The target is a pyridoxamine 5'-phosphate oxidase family protein from Nocardioides. The site of interest combines a helix near its N-terminus with neighbouring strands and loops.

Target sequence: MDRTDRGQLVDLPVEECWQLLTTAPVGRIAWSTTGGPVVVPVNFVVDGRTIKIRTAAYSAMVQKADVERVAFQVDRIDEATHTGWSVLARGRAEVRYGEREDEAGPQPWPRGPRSATVVIDVDEITGRWLNPSEH

The binder is a nanobody of 121 residues, numbered sequentially along the chain, with binding loops called CDR1, CDR2 and CDR3.

Starting sequence: QVQLQESGGGLVQPGGSLRLSCAASGRTFIILSMSWFRQAPGKEREFVATAYFDGGSTFYADSVQGRFTVSRDNAKNTVYLQMNSLKPEDTAVYYCAIRAVPRSGPPGEYWGQGTQVTVSS

Backbone model:
């Protein structure tokens, strides 16, 4: 299938999806609850084919993520040029606890006495490239 | 503004070899992939090969698998296409294309001007 010949939207190869994730520091993690799906913005880093999110150990995300398949989405869309991309990763989340600094850890946040890392083992990743319309 | 410059085309006899180069220049950007396409007269442009910048992954069209090799020099933002065992059917204008995300400005697909490859006796 020739992805470069698609009109306004082009499916991205897995390799480009992973590279695009490294260009943005904020994404959205989503999971299911009995009250419906929940989506929250988070800082993240990519490590191989995993996505790591450092957060407080007591957050609702940590309490739910250890048992569920989650979705993770990142995009960047330029409204002026109507170009951009969106990447959707899916996988099983696992929670790891630690107090020591992670070399890929979050940025200027104060180091709390307790933190957790949500690790998403990605098993499916897709992406779309939005080409500009001819304005 | 990203600029692409292909080079290395020419005339060669069947069974011969050529090496194409594609150099990307311009403002700072992240290159996702560099690809080679070709277009023979009266035909649609077709995919030839891709080098991904994620760690060296490559992908080839069936028609060139085993004869063409793509490689890259990340320090120079350059991709090479080594073409061996050339056939008359490989005659075409060869285009380099990149998919890139500049540090400022929109993501985009960028194309070079093309370099002619002619395989004939």
């Amino acid at each position: 299938m020739d992805r470069t010949d698609r009109g306004q939207l082009v499916d991205l190869p897995v390799e480009e999806c992973w590279q695009l994730l490294t260009t943005a520091p904020v994404g959205r993690i989503a999971w299911s609850t009995t009250g419906g799906p929940v989506v929250v913005p988070v800082n993240f880093v990519v490590d191989g084919r995993t996505i790591k999110i450092r957060t407080a150990a007591y957050s609702a995300m940590v309490q739910k993520a250890d048992v569920e398949r989650v979705a993770f989405q990142v995009d960047r869309i330029d409204e002026a040029t109507h170009t951009g991309w969106s990447v959707l990763a899916r996988g099983r989340a696992e929670v790891r606890y630690g107090e020591r600094e992670d070399e890929a850890g979050p940025q200027p946040w104060p180091r709390g006495p307790r933190s957790a890392t949500v690790v998403i083992d990605v098993d499916e990743i897709t992406g779309r490239w939005l080409n500009p319309s001819e304005h | 503004q990203v600029q692409l410059q292909e080079s290395g085309g020419g005339l060669v006899q069947p069974g011969g070899s050529l090496r194409l180069s594609c150099a990307a220049s311009g403002r700072t950007f992240i290159i996702l992939s560099m690809s080679w396409f070709r277009q023979a007269p009266g035909k649609e442009r077709e995919f030839v090969a891709t080098a991904y910048f994620d760690g060296g992954s490559t992908f080839y069209a069936d028609s060139v698998q085993g004869r063409f090799t793509v490689s890259r020099d990340n320090a120079k933002n350059t991709v090479y296409l080594q073409m061996n065992s050339l056939k008359p059917e490989d005659t075409a204008v060869y285009y380099c294309a990149i998919r890139a995300v500049p540090r400022s400005g929109p993501p985009g697909e960028y194309w070079g001007q093309g370099t002619q490859v002619t395989v004939s006796s």

All structures and binding outcomes here are computed, with no measurements behind them. Each mutant is made from the best design so far, called the working design, and compared with it. At first this is the starting nanobody, which has no reliably predicted position on the target.

## Mutant 1

Do I30E in CDR1 and P107I in CDR3 improve binding? No, predicted binding declines. One mutation trades a hydrophobic side chain for an acid, and the other replaces a rigid proline with a branched hydrophobic residue. Neither design can be placed on the target with confidence, so contacts cannot explain the result.

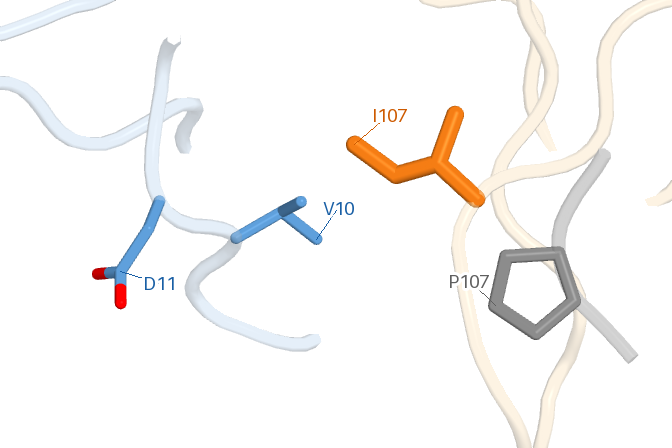
P107I near target Val10 and Asp11, with the old binder overlaid on the new pose; in close-ups the old side chain is gray, the new one orange and target residues blue. Throughout, dashed lines are the polar contacts of just the one model drawn; the text counts only contacts that most of the models share.

## Mutant 2

How would I30E and P107I, joined by F53W in CDR2, change the interaction? They are predicted to weaken it. A larger aromatic ring at binder position 53 does not rescue the pair, and the binding position stays uncertain.

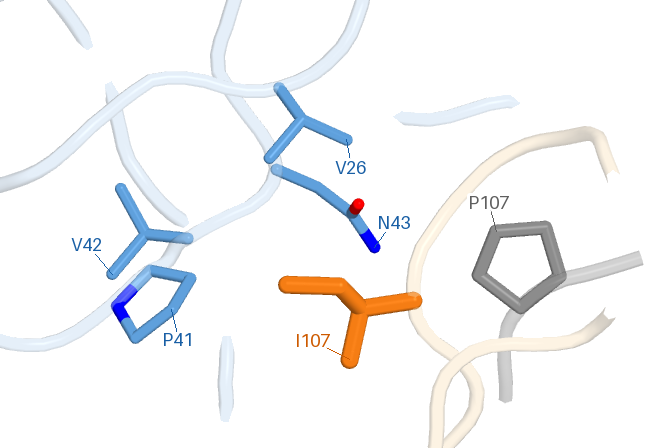
P107I near target Val26, Pro41, Val42 and Asn43, with the old binder overlaid on the new pose.

## Mutant 3

Is the mutant with Y52Q, V101S and E109K a worse binder than the working design? Yes, it is predicted to be worse. It swaps an aromatic residue in CDR2 and a hydrophobic one in CDR3 for polar ones, and reverses a CDR3 charge. There is no dependable pose to suggest which change matters.

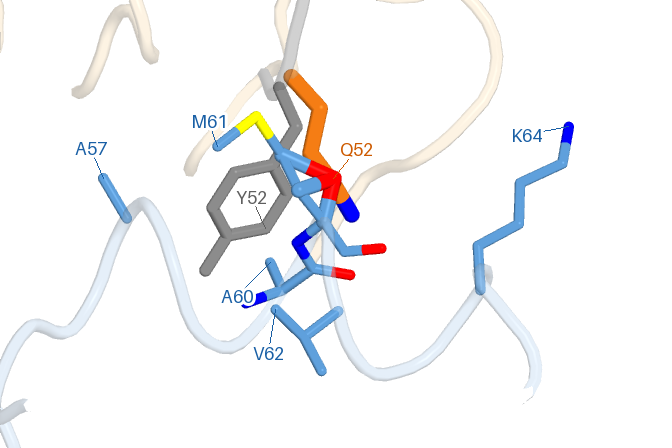
Y52Q near target Ala57, Met61 and Lys64, with the old binder overlaid on the new pose.

## Mutant 4

Do Y52W and F53L compromise recognition of the target? Yes, predicted recognition suffers. These CDR2 neighbours change in opposite directions, one gaining a larger ring and the other losing its ring. The modelled complex is too uncertain to supply a reason.

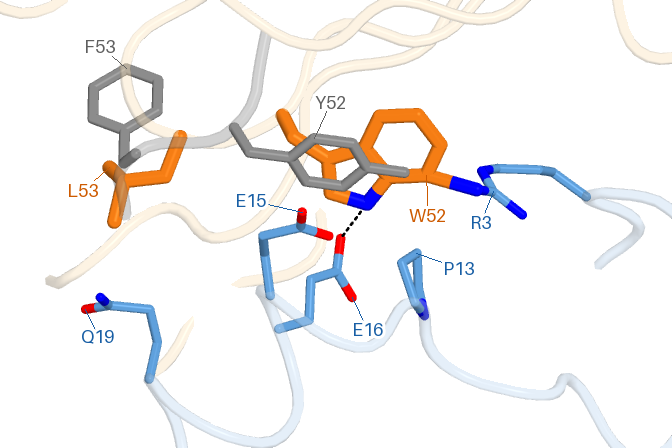
Y52W and F53L with target Arg3, Pro13, Glu15, Glu16 and Gln19.

## Mutant 5

If we swap in L32R, R99H and E109N, does the binder hold on any differently? Yes, it is expected to hold less well. CDR1 gains a positive charge in place of a leucine, while CDR3 gives up both an arginine and an acid. Again, no trustworthy contacts explain the loss.

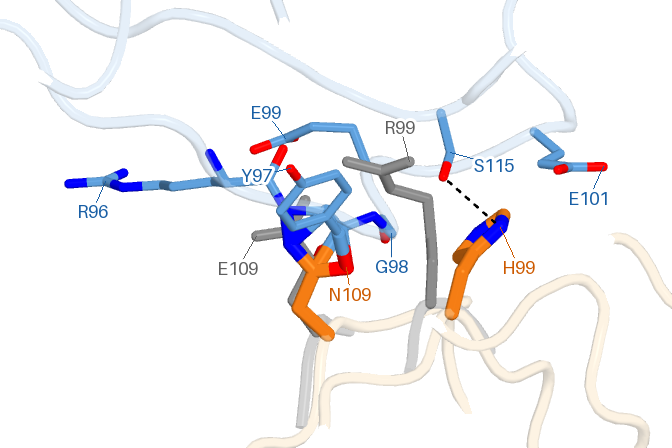
R99H and E109N near target Arg96, Tyr97, Glu99 and Glu101, with the old binder overlaid on the new pose.

## Mutant 6

Compared with the working design, do I30L, L32M and F53D improve binding? No, computed binding falls. The two CDR1 mutations keep their hydrophobic character, whereas F53D replaces a ring with a small acid. The binder still finds no clear position, leaving the cause open.

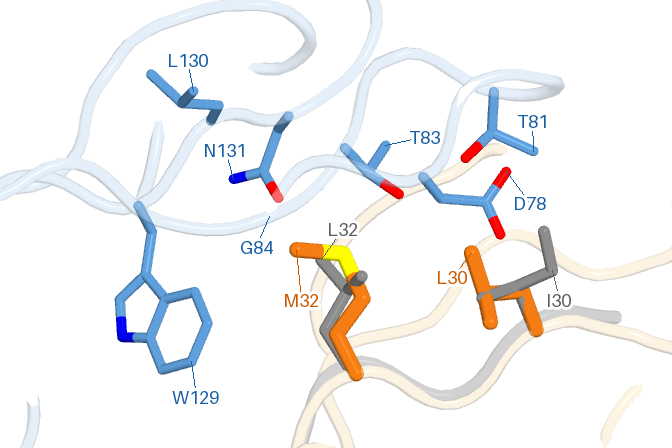
L32M and I30L near target Asp78, Thr83 and Trp129, with the old binder overlaid on the new pose.

## Mutant 7

What would I30E and P106L do to the interaction? They would weaken it, according to the prediction. Leucine frees the CDR3 backbone from a proline ring and adds hydrophobic surface, but no reliable pose emerges to interpret. The starting nanobody remains the working design.

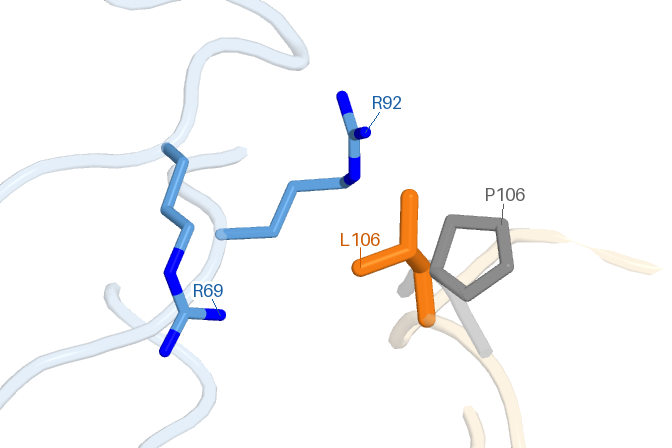
P106L near target Arg69 and Arg92, with the old binder overlaid on the new pose.

## Mutant 8

Do Y52F, D54L and P107I make a worse binder? No, they make a better one in the prediction, and all three are carried forward.

The binder now has a defined pose. In CDR2, Phe52, lacking the old tyrosine's hydroxyl, rests against target Pro13, Glu15 and Glu16. Leu54, formerly an acid, lies against Trp18 and Gln19 of the target helix. In CDR3, Ile107 meets Gly84, Trp85 and Trp129 on the target strands.

Nonpolar side chains plausibly suit these tryptophan-bearing surfaces because they are easier to bury than a hydroxyl or a charge. No single mutation can take the credit, and P107I also appears in two unsuccessful mutants.

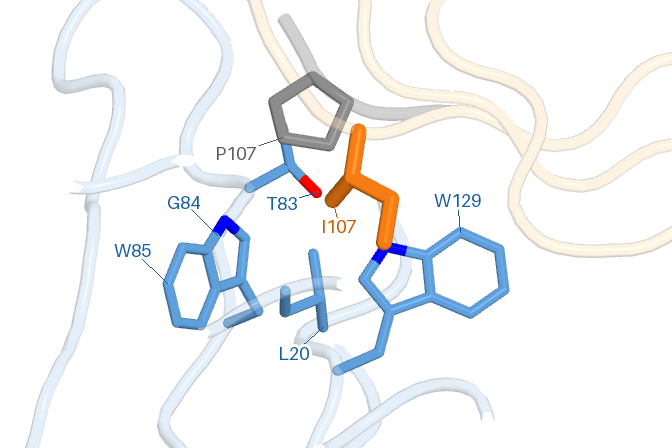
P107I with target Leu20, Gly84, Trp85 and Trp129.

## Mutant 9

Do F53W and G55R in CDR2 impair recognition? No, predicted recognition improves, and both join the working design.

Binder Trp53 only grazes target Gln19, as the phenylalanine does. Binder Gly55 has no lasting contact, whereas Arg55 reaches out to hydrogen-bond with the backbone of target Gly48. That bond may account for the gain despite the nearby positive charge of target Arg49, though the two mutations are not tested separately.

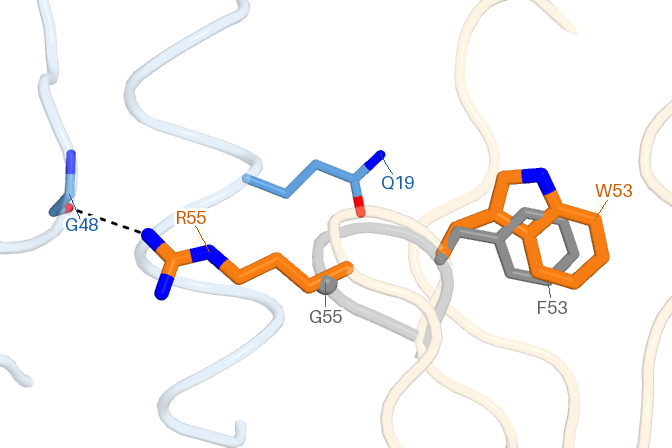
G55R and F53W with target Gln19 and Gly48.

## Mutant 10

With F52R, R55G and P106G swapped in, does the binder's hold change? Yes, its predicted hold is far weaker, and the pose becomes uncertain.

F52R replaces the ring lying against target Pro13, Glu15 and Glu16 with a flexible, charged chain. R55G removes the side chain that bonds to target Gly48, and P106G loosens CDR3 where it brushes target Asp78, Thr81 and Thr83. Mutant 8 has a defined pose with Gly55, so that reversal alone seems unlikely to explain the collapse. Lost ring packing is a reasonable suspect.

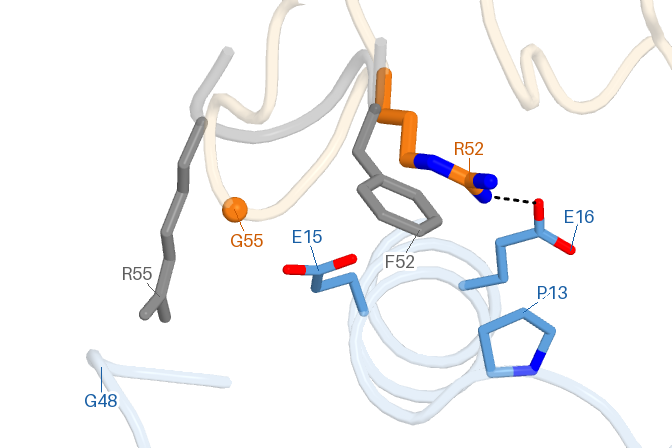
F52R and R55G with target Pro13, Glu15, Glu16 and Gly48.

## Mutant 11

Does the version with L32K and R55N bind better than the working design? No, predicted binding declines sharply, and the binder can no longer be placed reliably.

Binder Leu32 normally nestles against Glu16, Gln19 and Leu20 of the target helix. Burying lysine's charge there may be costly, even with an acid nearby. Asparagine at binder position 55 may also be too short to reach target Gly48. Either change, or both, could be responsible.

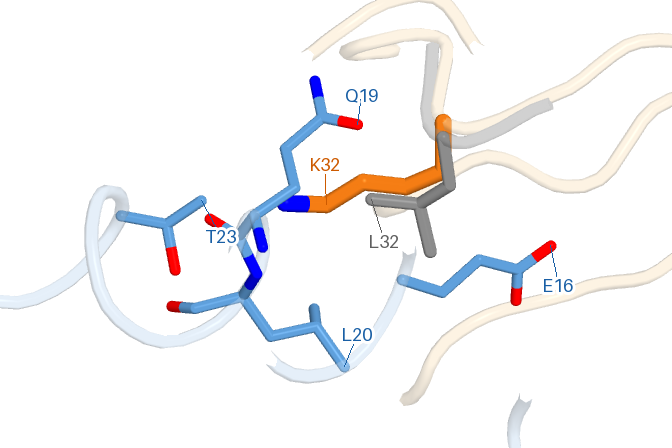
L32K with target Glu16, Gln19, Leu20 and Thr23, with the mutant overlaid on the earlier design's pose.

## Mutant 12

How would I30E, P106L and G108R alter the interaction? They are predicted to strengthen it, and all three are kept.

Binder Ile30 lies against target Gln19 and Thr23, and Glu30 exchanges that packing for a hydrogen bond to Gln19. Where Pro106 merely skims the surface, Leu106 presses against target Arg76 and Asp78. Arg108 only brushes target Pro132, much as the glycine brushes Trp129. New backbone hydrogen bonds also link binder Leu54, Ser104 and Gly105 to target Gln19, Arg76 and Trp85 respectively, suggesting a closer overall fit.

I30E and P106L are the same pair that fares poorly in mutant 7. They may help only once other residues establish the pose, although G108R could also make the difference.

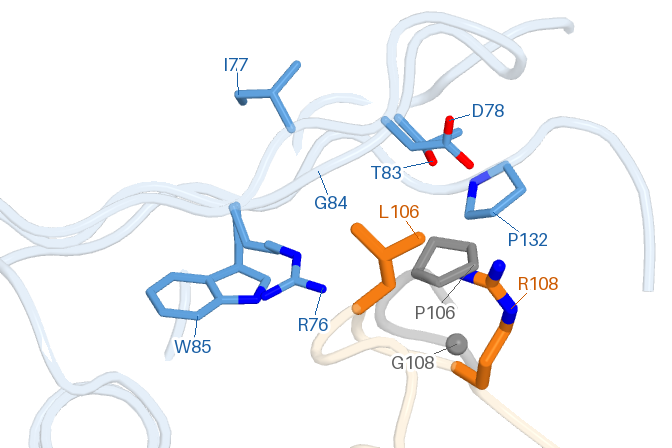
P106L and G108R with target Arg76, Asp78, Trp85 and Pro132.

## Mutant 13

Is binding worse with T28D in CDR1 and P102I and Y110R in CDR3? No, it is predicted to be better, and this becomes the working design. None of these positions makes a persistent target contact before or after, so contacts do not explain the gain. An effect on loop shape or charge distribution is possible.

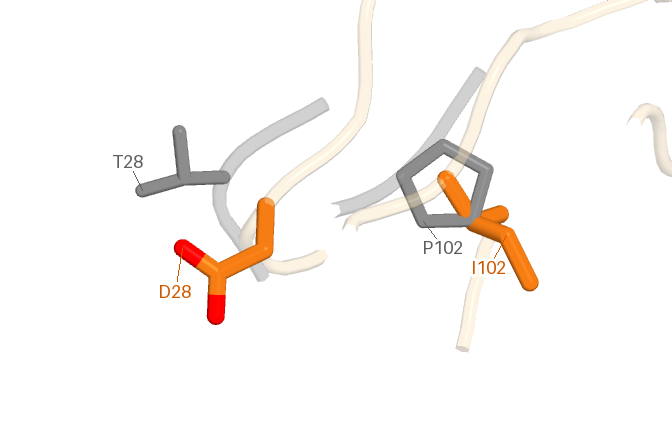
T28D and P102I, with no target residue close enough to be drawn.

## Mutant 14

Do R99H and L106E in CDR3 compromise recognition? Yes, predicted recognition is severely compromised, and no dependable pose remains.

Binder Arg99 forms a salt bridge with target Glu16 while lying against Leu12 and Trp129. Histidine, shorter and mostly uncharged, is unlikely to do both jobs. L106E puts an acid where leucine meets target Arg76 and Asp78, and repulsion from Asp78 may outweigh attraction to Arg76. The two effects cannot be separated here.

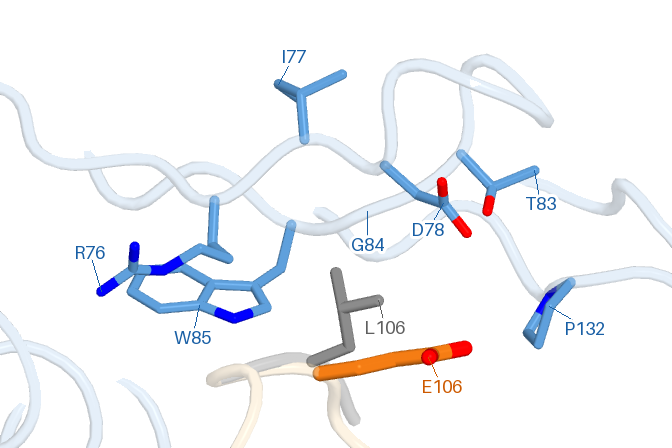
L106E with target Arg76, Asp78 and Trp85, with the mutant overlaid on the earlier design's pose.

## Mutant 15

If we introduce E30F, L54I and R99K, does the binder grip any differently? Yes, its modelled grip is much weaker.

Binder Phe30 lies against target Gln19 and Thr23 but gives up glutamate's hydrogen bond. Ile54 still touches target Gln19, yet loses leucine's contact with Trp18 and the backbone bond to Gln19. Lys99 keeps the salt bridge to target Glu16 and the contact with Trp129, but misses Leu12. A new hydrogen bond from binder Ser57 to target Glu15 does not make up the difference. Side-chain shape may therefore matter even when charge or hydrophobicity is preserved, though no mutation is isolated.

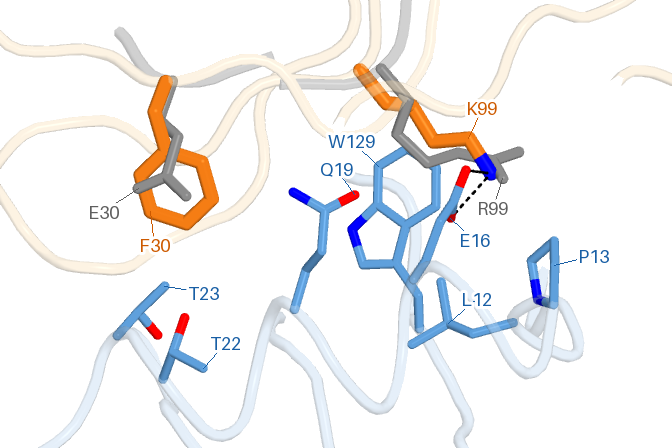
R99K and E30F with target Leu12, Glu16, Gln19, Thr23 and Trp129.

## Mutant 16

Do W53T, G105W and I107F improve on the working design? No, predicted binding drops steeply, and the pose shifts.

Binder Thr53 sits more firmly against target Gln19 than the tryptophan does. Trp105 meets target Arg76 and Asp78, but glycine's backbone bond to Trp85 disappears. Ile107 in the working design touches target Leu12, Leu20, Trp85 and Trp129, whereas Phe107 retains only Leu12 and Trp129.

Elsewhere, binder Ser57 and the Ser104 backbone gain hydrogen bonds to target Glu15 and Trp85 respectively. However, binder Leu54 loses its backbone bond to Gln19, and Arg99 loses its packing against Leu12 and Trp129. The added bulk in CDR3 plausibly pushes the binder out of its earlier fit.

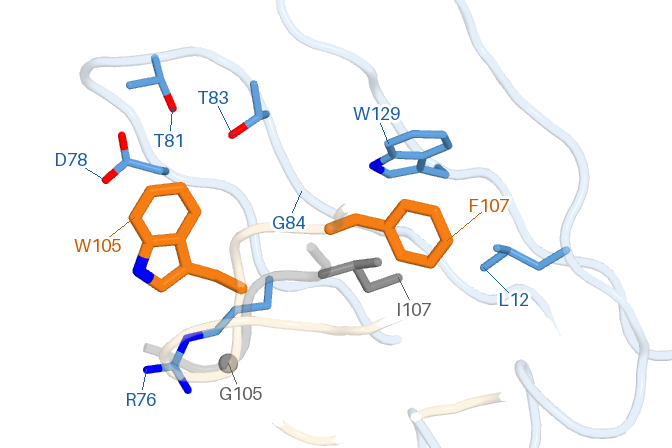
I107F and G105W with target Leu12, Arg76, Asp78 and Trp129.

## What the predictions favor

The best design overall is mutant 13, predicted to bind far better than the start and with a confidently modelled interface. It carries T28D, I30E, Y52F, F53W, D54L, G55R, P102I, P106L, P107I, G108R and Y110R.

Final sequence: QVQLQESGGGLVQPGGSLRLSCAASGRDFEILSMSWFRQAPGKEREFVATAFWLRGSTFYADSVQGRFTVSRDNAKNTVYLQMNSLKPEDTAVYYCAIRAVIRSGLIRERWGQGTQVTVSS

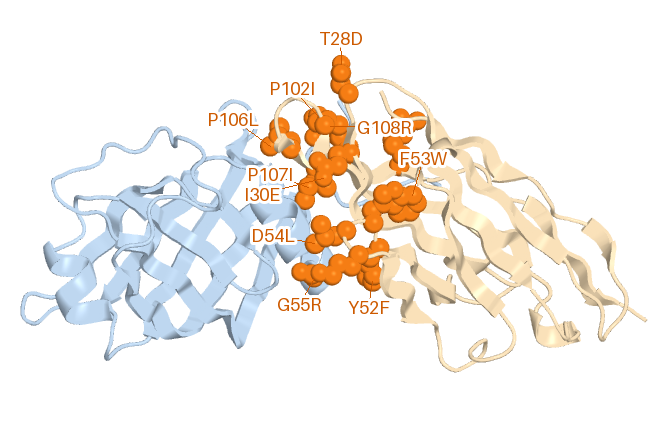
The whole final complex, with the target pale blue, the binder pale orange and side chains that differ from the start as orange spheres.

Along the target helix, the predictions favor nonpolar packing from binder Leu32, Phe52 and Leu54, with Val101 against target Thr23. Hydrogen bonds accompany this packing: binder Glu30 and the backbones of Ile31 and Leu54 bond to target Gln19, binder Ser33 to target Glu16, and the long binder Arg55 to the backbone of target Gly48.

In CDR3, they favor arginine at 99, which pairs with target Glu16 while covering Leu12 and Trp129, and a branched aliphatic residue at 107 among the target's leucines and tryptophans. Binder Gly105 bonds through its backbone to target Trp85, and Leu106 covers target Arg76 and Asp78. Binder Glu109 and framework Trp111 extend the packing to target Trp129 and Met1 respectively.

Because mutations are tested in groups, the warnings are inferences. The predictions disfavor combinations that put charge at binder positions 32, 52 or 106, shorten the arginines at 55 or 99, or crowd positions 105 and 107 with aromatic rings. Even mild swaps such as L54I and R99K deserve caution, since the favored design fits helix and strands together while keeping its backbone hydrogen bonds.